Scientist: The target is a BMC domain-containing protein.

Target sequence: MKRSLGLIEVIGTVTAMIAIDAMSKHAFVEVIKVEEAGSGLLTIMIEGDLASVQAALEVGATQASHHGEVVTMKSIPKPDDKMYGKLIPDKEGDSA

Starting binder: GESKELLEELQELMELFEYVRKNPKEKEKFLEKLVELFAETYPENYEKHHGVSPEEAKKAFRPIVSKTVKDANPKTLKAYVQLLKALLENQ

Computed backbone of the complex, before any changes:
């Protein structure tokens, strides 16, 4: 069964830690990927049912915004296989 | 090389995380390692953004990370490993 994806983009390591903690404590979601694009910009991707993803993004963005900057917040209901593959690249073949 | 050290540090942390899930008395070792790696990774970026020395940054950052990590549930701890991985792969 395909689950919904959530994306939150923040500035700073501590801001990211706060967002992750808030999202993990308030909803049935799992952080499936974290990316860093330089200059302290961090993208955190979560997965769960749509209601859980939306709730987690809301609390994560709220708590993070009290400590730092939230740049982007978006939910993607039931992404298709092509979109899922682009957002969550397969890690097995790329391990060193 | 440096990328080989990063992979070894990440692998050790991931192995310790899995070990602690089955051996809770070893949780403190995992938490100490996680805090240490965050502290070692953060000071260079913290100095650039906050105008303090690496040692001052590490000293200020360590209590915050330690408290956050102590209160974290297992899902949060797994995500912190992923965050640290992202930071180290771009260092």
């Amino acid at each position: 069964m395909k689950r919904s994806l959530g994306l939150i983009e923040v500035i700073g390591t501590v801001t990211a830690m706060i967002a992750i903690d808030a999202m993990s404590k308030h909803a049935f979601v799992e952080v499936i990927k974290v990316e860093e694009a330089g200059s302290g910009l961090l993208t955190i991707m979560i997965e769960g049912d749509l209601a859980s993803v939306q709730a987690a993004l809301e609390v994560g963005a709220t708590q993070a915004s009290h400590h730092g900057e939230v740049v982007t917040m978006k939910s993607i209901p039931k992404p298709d296989d092509k979109m899922y593959g682009k957002l969550i690249p397969d890690k097995e073949g790329d391990s060193a | 090389g440096e990328s080989k050290e990063l992979l070894e540090e990440l692998q050790e942390l991931m192995e310790l995380f899995e070990y602690v899930r089955k051996n809770p008395k070893e949780k403190e070792k995992f938490l100490e390692k996680l805090v240490e790696l965050f502290a070692e990774t953060y000071p260079e970026n913290y100095e650039k953004h906050h105008g303090v020395s690496p040692e001052e940054a590490k000293k200020a950052f360590r209590p915050i990370v330690s408290k956050t990590v102590k209160d974290a549930n297992p899902k949060t701890l797994k995500a912190y490993v992923q965050l640290l991985k992202a930071l180290l792969e771009n260092q």

All structures and outcomes here are computed predictions, untested by experiment.

The first round changes binder Ala79 to Gly and Gln82 to Leu, in helix 4. Ala79 rests on target Val31, while Gln82 skims the target strand from Val31 to Val34. Which way does affinity shift?

Colleague: Neither way; predicted affinity is about the same, so the starting design remains the running best. Leu82 settles against target Val31, Ile32 and Val34, while Gly79 makes only glancing contact. Their effects may cancel.

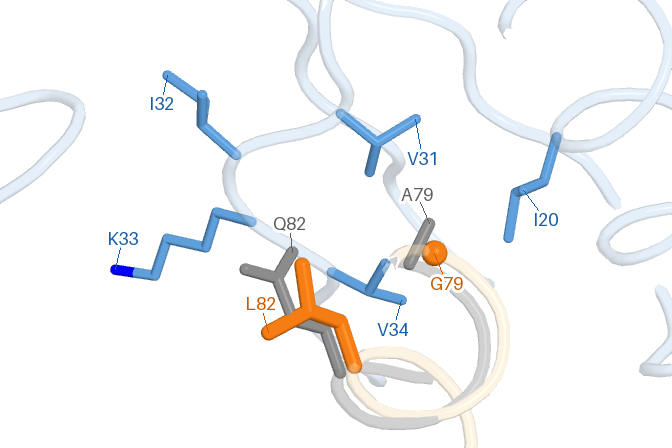
Ala79 to Gly and Gln82 to Leu near target Ile20 and Val31 to Val34, with old side chains gray, new ones orange and target residues blue. Each close-up shows one of several predicted models, with close polar atoms joined by dashes; the text goes by what most predictions agree on, which may be fewer bonds.

Scientist: Next come Met14 to Gln, Ser53 to Ile and Gln82 to Leu. Only Gln82 touches the target, lightly. Gain, loss or neutral?

Colleague: A predicted gain, and the new running best. Leu82 again covers the hydrophobic strand residues, and binder Asn45 and His49 gain hydrogen bonds to target Glu36. Leucine plausibly suits that patch, but no single mutation can take the credit.

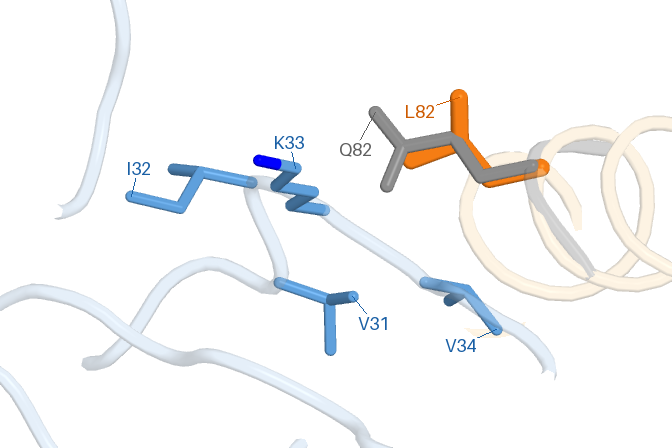
Gln82 to Leu beside target Val31, Ile32, Lys33 and Val34.

Scientist: Binder Thr68, in helix 3, grazes target Met17. Does Thr68 to Val improve recognition?

Colleague: Yes, modelled recognition improves, and the mutation is kept. Val68 sits against Met17, probably because replacing a hydroxyl with a methyl suits that nonpolar side chain. Elsewhere, binder Lys48 gains a salt bridge to target Glu36, and binder Asn45 bonds to the backbone of target Gly40.

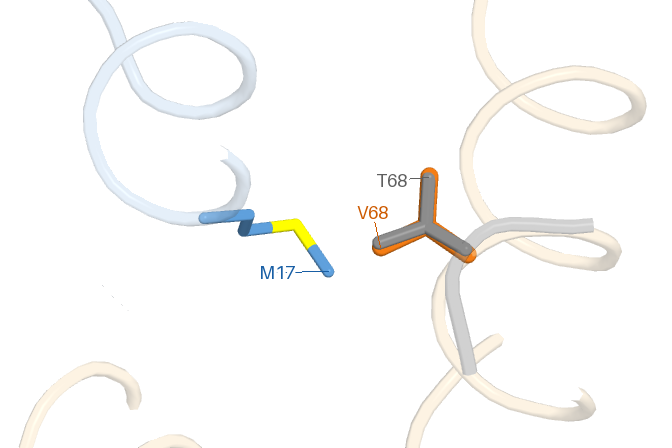
Thr68 to Val beside target Met17.

Scientist: Tell me what Phe38 to Leu with Leu87 to Ala does to affinity. Phe38, in helix 2, lies against target Thr13 and Met17; Leu87, in helix 4, brushes target Thr13, Glu36 and Leu42.

Colleague: It lowers predicted affinity sharply. Leu38 keeps Met17 but loses Thr13, and Ala87 only grazes Thr13. Both smaller side chains may leave gaps.

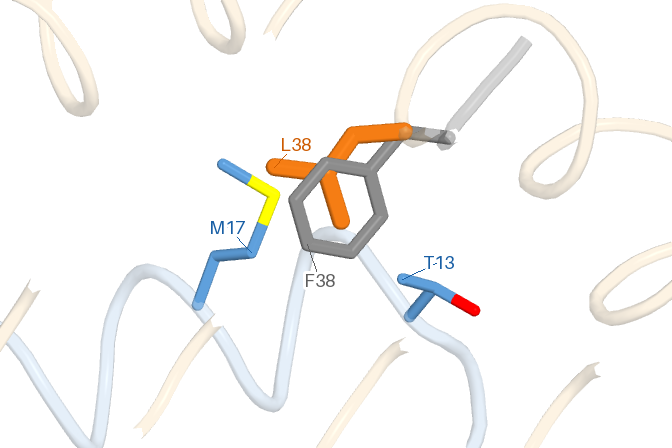
Phe38 to Leu beside target Thr13 and Met17.

Scientist: Do Asn45 to Lys, His50 to Met and Val68 to Ala help or hurt? In helix 2, Asn45 hydrogen-bonds to target Thr13, Glu36 and Gly40, and His50 skims target Ile11. Val68 contacts target Met17.

Colleague: They hurt badly in the prediction. Lys45 forms a salt bridge with Glu36, but binder Lys48 loses its own, and Met50 and Ala68 make no steady contact. Lost hydrogen bonds and lost packing could both contribute.

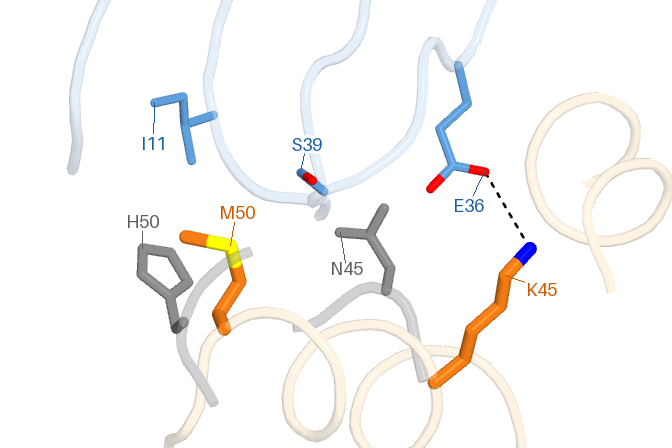
Asn45 to Lys and His50 to Met near target Ile11, Glu36 and Ser39, with the old binder overlaid on the new pose.

Scientist: Binder Phe38 spans target Thr13 and Met17. Which way does Phe38 to Ile alone move affinity?

Colleague: Downward; computed affinity drops steeply. Ile38 holds only Met17, and binder Asn45 loses its bonds to target Glu36 and Gly40. Hydrophobicity alone seems insufficient without the ring's reach.

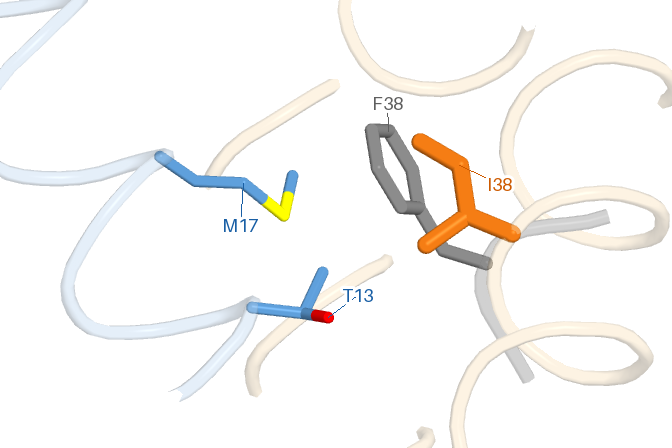
Phe38 to Ile beside target Thr13 and Met17.

Scientist: Now Phe38 to Tyr, at that same site, with Leu82 to Ser. Leu82 covers target Val31 and Ile32. Gain, loss or neutral?

Colleague: A large predicted loss. Tyr38 keeps target Thr13 but loses Met17, and Ser82 just brushes target Val34. Either hydroxyl may be poorly suited to its nonpolar surroundings.

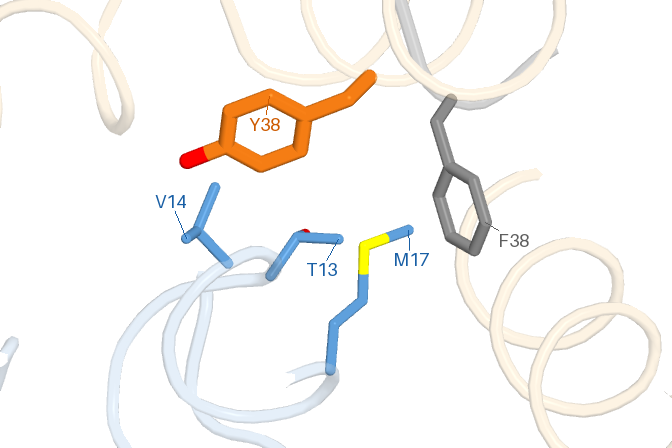
Phe38 to Tyr near target Thr13, Val14 and Met17.

Scientist: In helix 4, binder Thr76 hydrogen-bonds to target Asp21, and binder Leu87 lightly touches the target around Thr13. Do Thr76 to Ser and Leu87 to Glu improve recognition?

Colleague: No, predicted recognition worsens. Glu87 gains a hydrogen bond to Thr13, but Ser76 loses the Asp21 bond, and binder Asn45 loses those to target Glu36 and Gly40. The new contacts apparently fail to compensate.

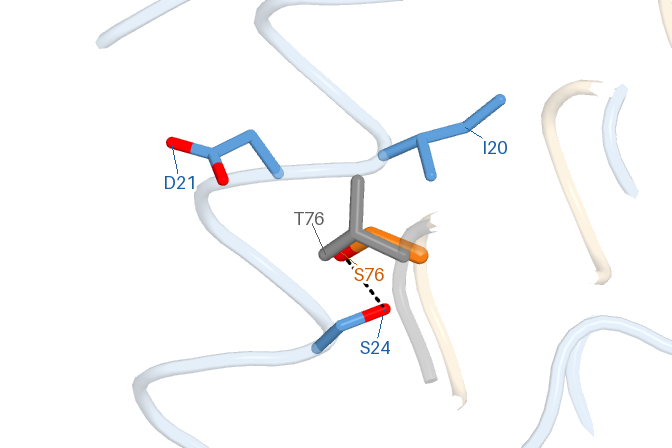
Thr76 to Ser near target Ile20, Asp21 and Ser24.

Scientist: Binder His49, in helix 2, leans on target Ile11 and bonds to the backbone of target Ser39. What does His49 to Arg do to affinity?

Colleague: It greatly lowers expected affinity. Arg49 lies against Ser39 without that bond or the Ile11 contact, and neighboring binder Lys48 loses packing. The longer, charged side chain may fit this loop region poorly.

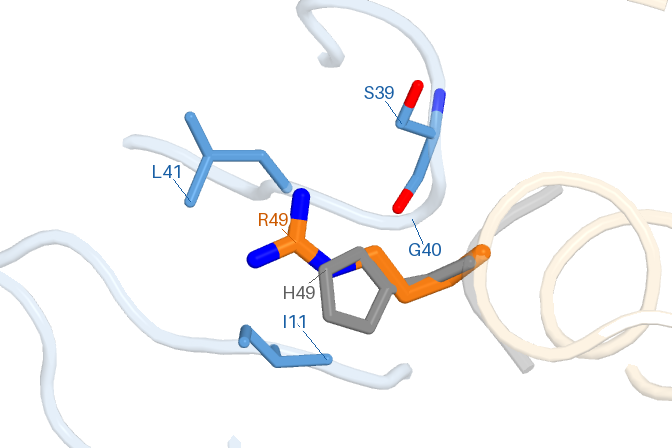
His49 to Arg near target Ile11, Ser39, Gly40 and Leu41.

Scientist: Take Phe38 to Met, Asn45 to Thr and Lys75 to Ser. Phe38 spans target Thr13 and Met17, Asn45 bonds to target Thr13, Glu36 and Gly40, and Lys75, in helix 4, bonds to the target backbone at Ser24, His26 and Val29. Help or hurt?

Colleague: They hurt predicted binding severely. Met38 keeps only Met17, Thr45 has no steady contact, and Ser75 merely grazes Ser24. Any of these losses could matter.

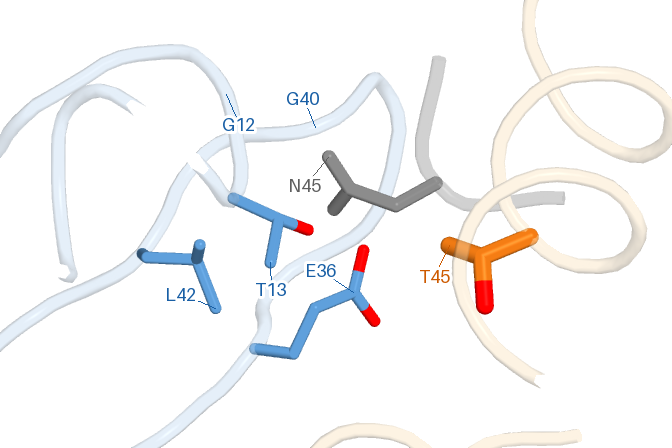
Asn45 to Thr near target Thr13, Glu36 and Gly40.

Scientist: Which way do Ile64 to Glu and Val81 to Leu shift affinity? Ile64, in helix 3, skims target Val14; Val81, in helix 4, has no steady target contact.

Colleague: Upward; predicted affinity rises, making this the running best. Glu64 rests against Val14 and hydrogen-bonds to target His67, while Leu81 stays off the interface. The new bond is a plausible reason, though leucine might also stabilize its helix.

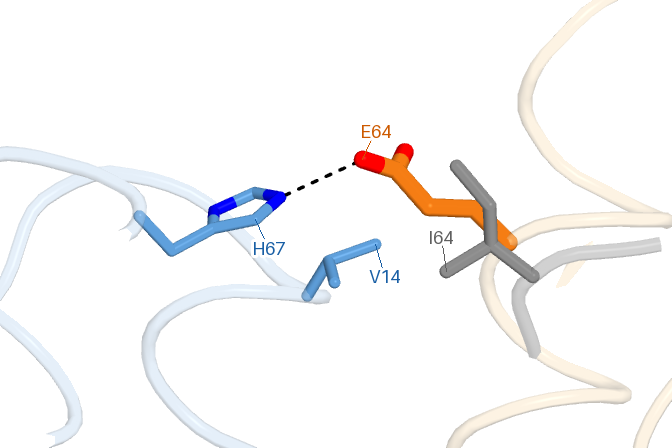
Ile64 to Glu beside target Val14 and His67.

Scientist: Next are Val65 to Phe, in helix 3, and Ala86 to Tyr, in helix 4. Val65 contacts target Met17, and Ala86 sits on target Val34 and Glu35. Gain, loss or neutral?

Colleague: A large computed loss. Phe65 adds target Val14, and Tyr86 trades Val34 for target Glu36, bonding to its backbone. However, binder Asn45 loses its bonds to target Glu36 and Gly40. The added bulk may disturb the surrounding fit.

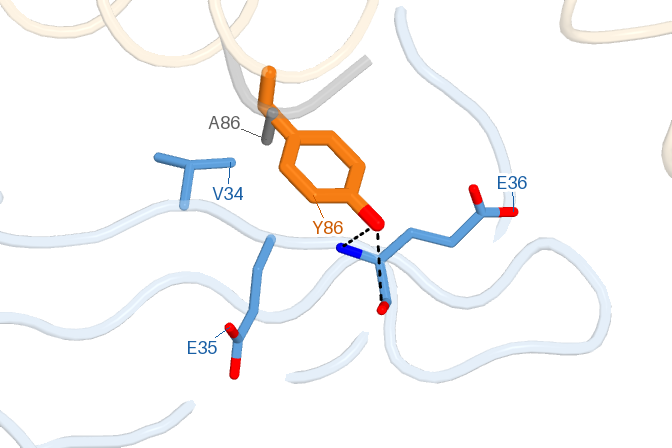
Ala86 to Tyr beside target Val34, Glu35 and Glu36.

Scientist: Does Phe38 to Ile with Asp71 to Gly improve recognition? Phe38 still spans target Thr13 and Met17; Asp71, in a loop, has no steady target contact.

Colleague: No, modelled recognition worsens. Ile38 again loses Thr13, the likely cause given its earlier result alone. Gly71 stays off the interface.

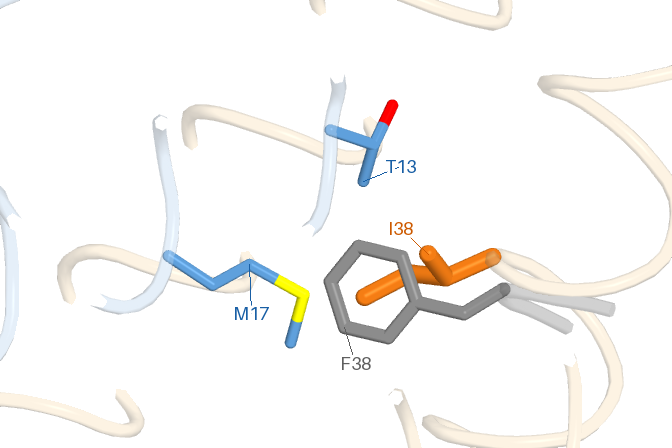
Phe38 to Ile near target Thr13 and Met17.

Scientist: Tell me what Lys78 to Arg and Tyr80 to Asp, both in helix 4, do to affinity. Lys78 has no steady target contact here. Tyr80 lies against target Met17 and Ile20 and bonds to Met17's backbone.

Colleague: They lower predicted affinity drastically. The binder cannot be placed reliably, so its new contacts are unknown. Putting a short acid where a ring covered hydrophobic surface is the likelier cause, but neither mutation is isolated.

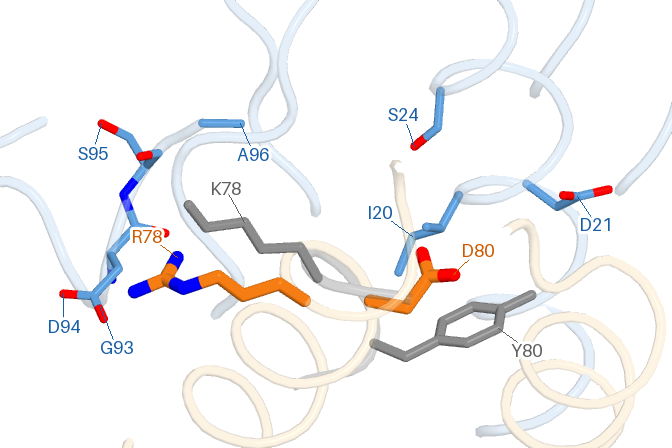
Lys78 to Arg and Tyr80 to Asp, overlaid on the earlier design's pose, with target Ile20, Asp21, Ser24 and Gly93 to Ala96.

Scientist: Do Thr76 to Ser, Ala79 to Gly and Leu87 to Glu help or hurt? Respectively, the old residues bond to target Asp21, rest on target Val31 and brush the target around Thr13.

Colleague: They hurt predicted binding. Ser76 keeps the Asp21 bond this time, and Glu87 bonds to Thr13, but Gly79 loosens its contact. As in the earlier Ser76 and Glu87 variant, binder Asn45 and Lys48 lose contacts, which may matter more than the Asp21 bond.

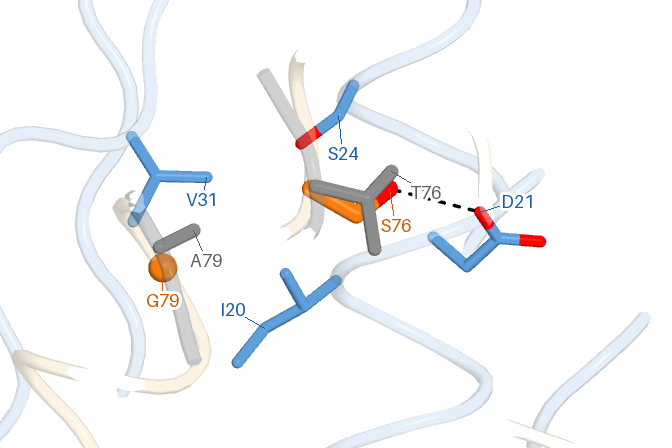
Thr76 to Ser and Ala79 to Gly near target Ile20, Asp21, Ser24 and Val31.

Scientist: Which way do Asn45 to Thr and Ala72 to Lys move affinity? Asn45 bonds to target Glu36 and Gly40; Ala72, in a loop, grazes target Asp21.

Colleague: Downward; expected affinity drops. Lys72 gains a salt bridge with Asp21, but Thr45 keeps only faint contacts. Threonine is probably too short to reproduce asparagine's hydrogen bonds.

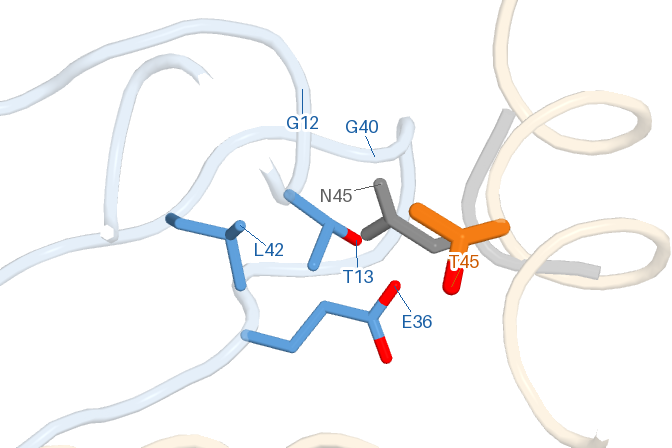
Asn45 to Thr beside target Thr13, Glu36 and Gly40.

Scientist: Which design is best overall?

Colleague: The one from round eleven, predicted to bind far better than the start. It carries Met14 to Gln, Ser53 to Ile, Ile64 to Glu, Thr68 to Val, Val81 to Leu and Gln82 to Leu.

Final binder: GESKELLEELQELQELFEYVRKNPKEKEKFLEKLVELFAETYPENYEKHHGVIPEEAKKAFRPEVSKVVKDANPKTLKAYLLLLKALLENQ

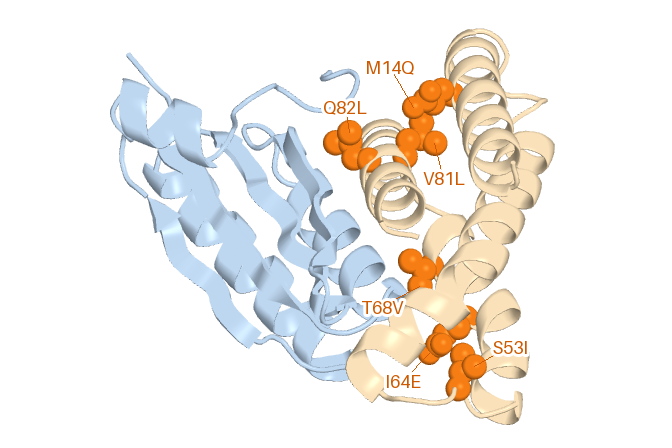
The final complex, with the target pale blue, the binder pale orange and side chains that differ from the start as orange spheres.

Scientist: What does this target want from a binder?

Colleague: The predictions favor hydrophobic cover on the target helix from Thr13 to Ile20, supplied by binder Phe38, Phe61, Val65, Val68 and Tyr80. Single mutations support Phe38 and Val68 most directly. Along the target strand from Val31 to Glu35, the best design uses Leu82 and Leu83, flanked by small Ala79 and Ala86.

They also favor well-placed polar groups: binder Asn45 and Lys48 at target Glu36 and Gly40, and binder His49 beside target Ile11. Binder Glu64 meets target His67, binder Thr76 meets target Asp21, and binder Lys75 reaches the target backbone, though none is tested alone.

The predictions argue against replacing binder Phe38 or putting arginine at position 49. Less directly, they disfavor replacing Asn45, bulky rings at 65 and 86, and acids at 80 and 87. A new hydrogen bond or salt bridge is not expected to help if it costs the existing fit.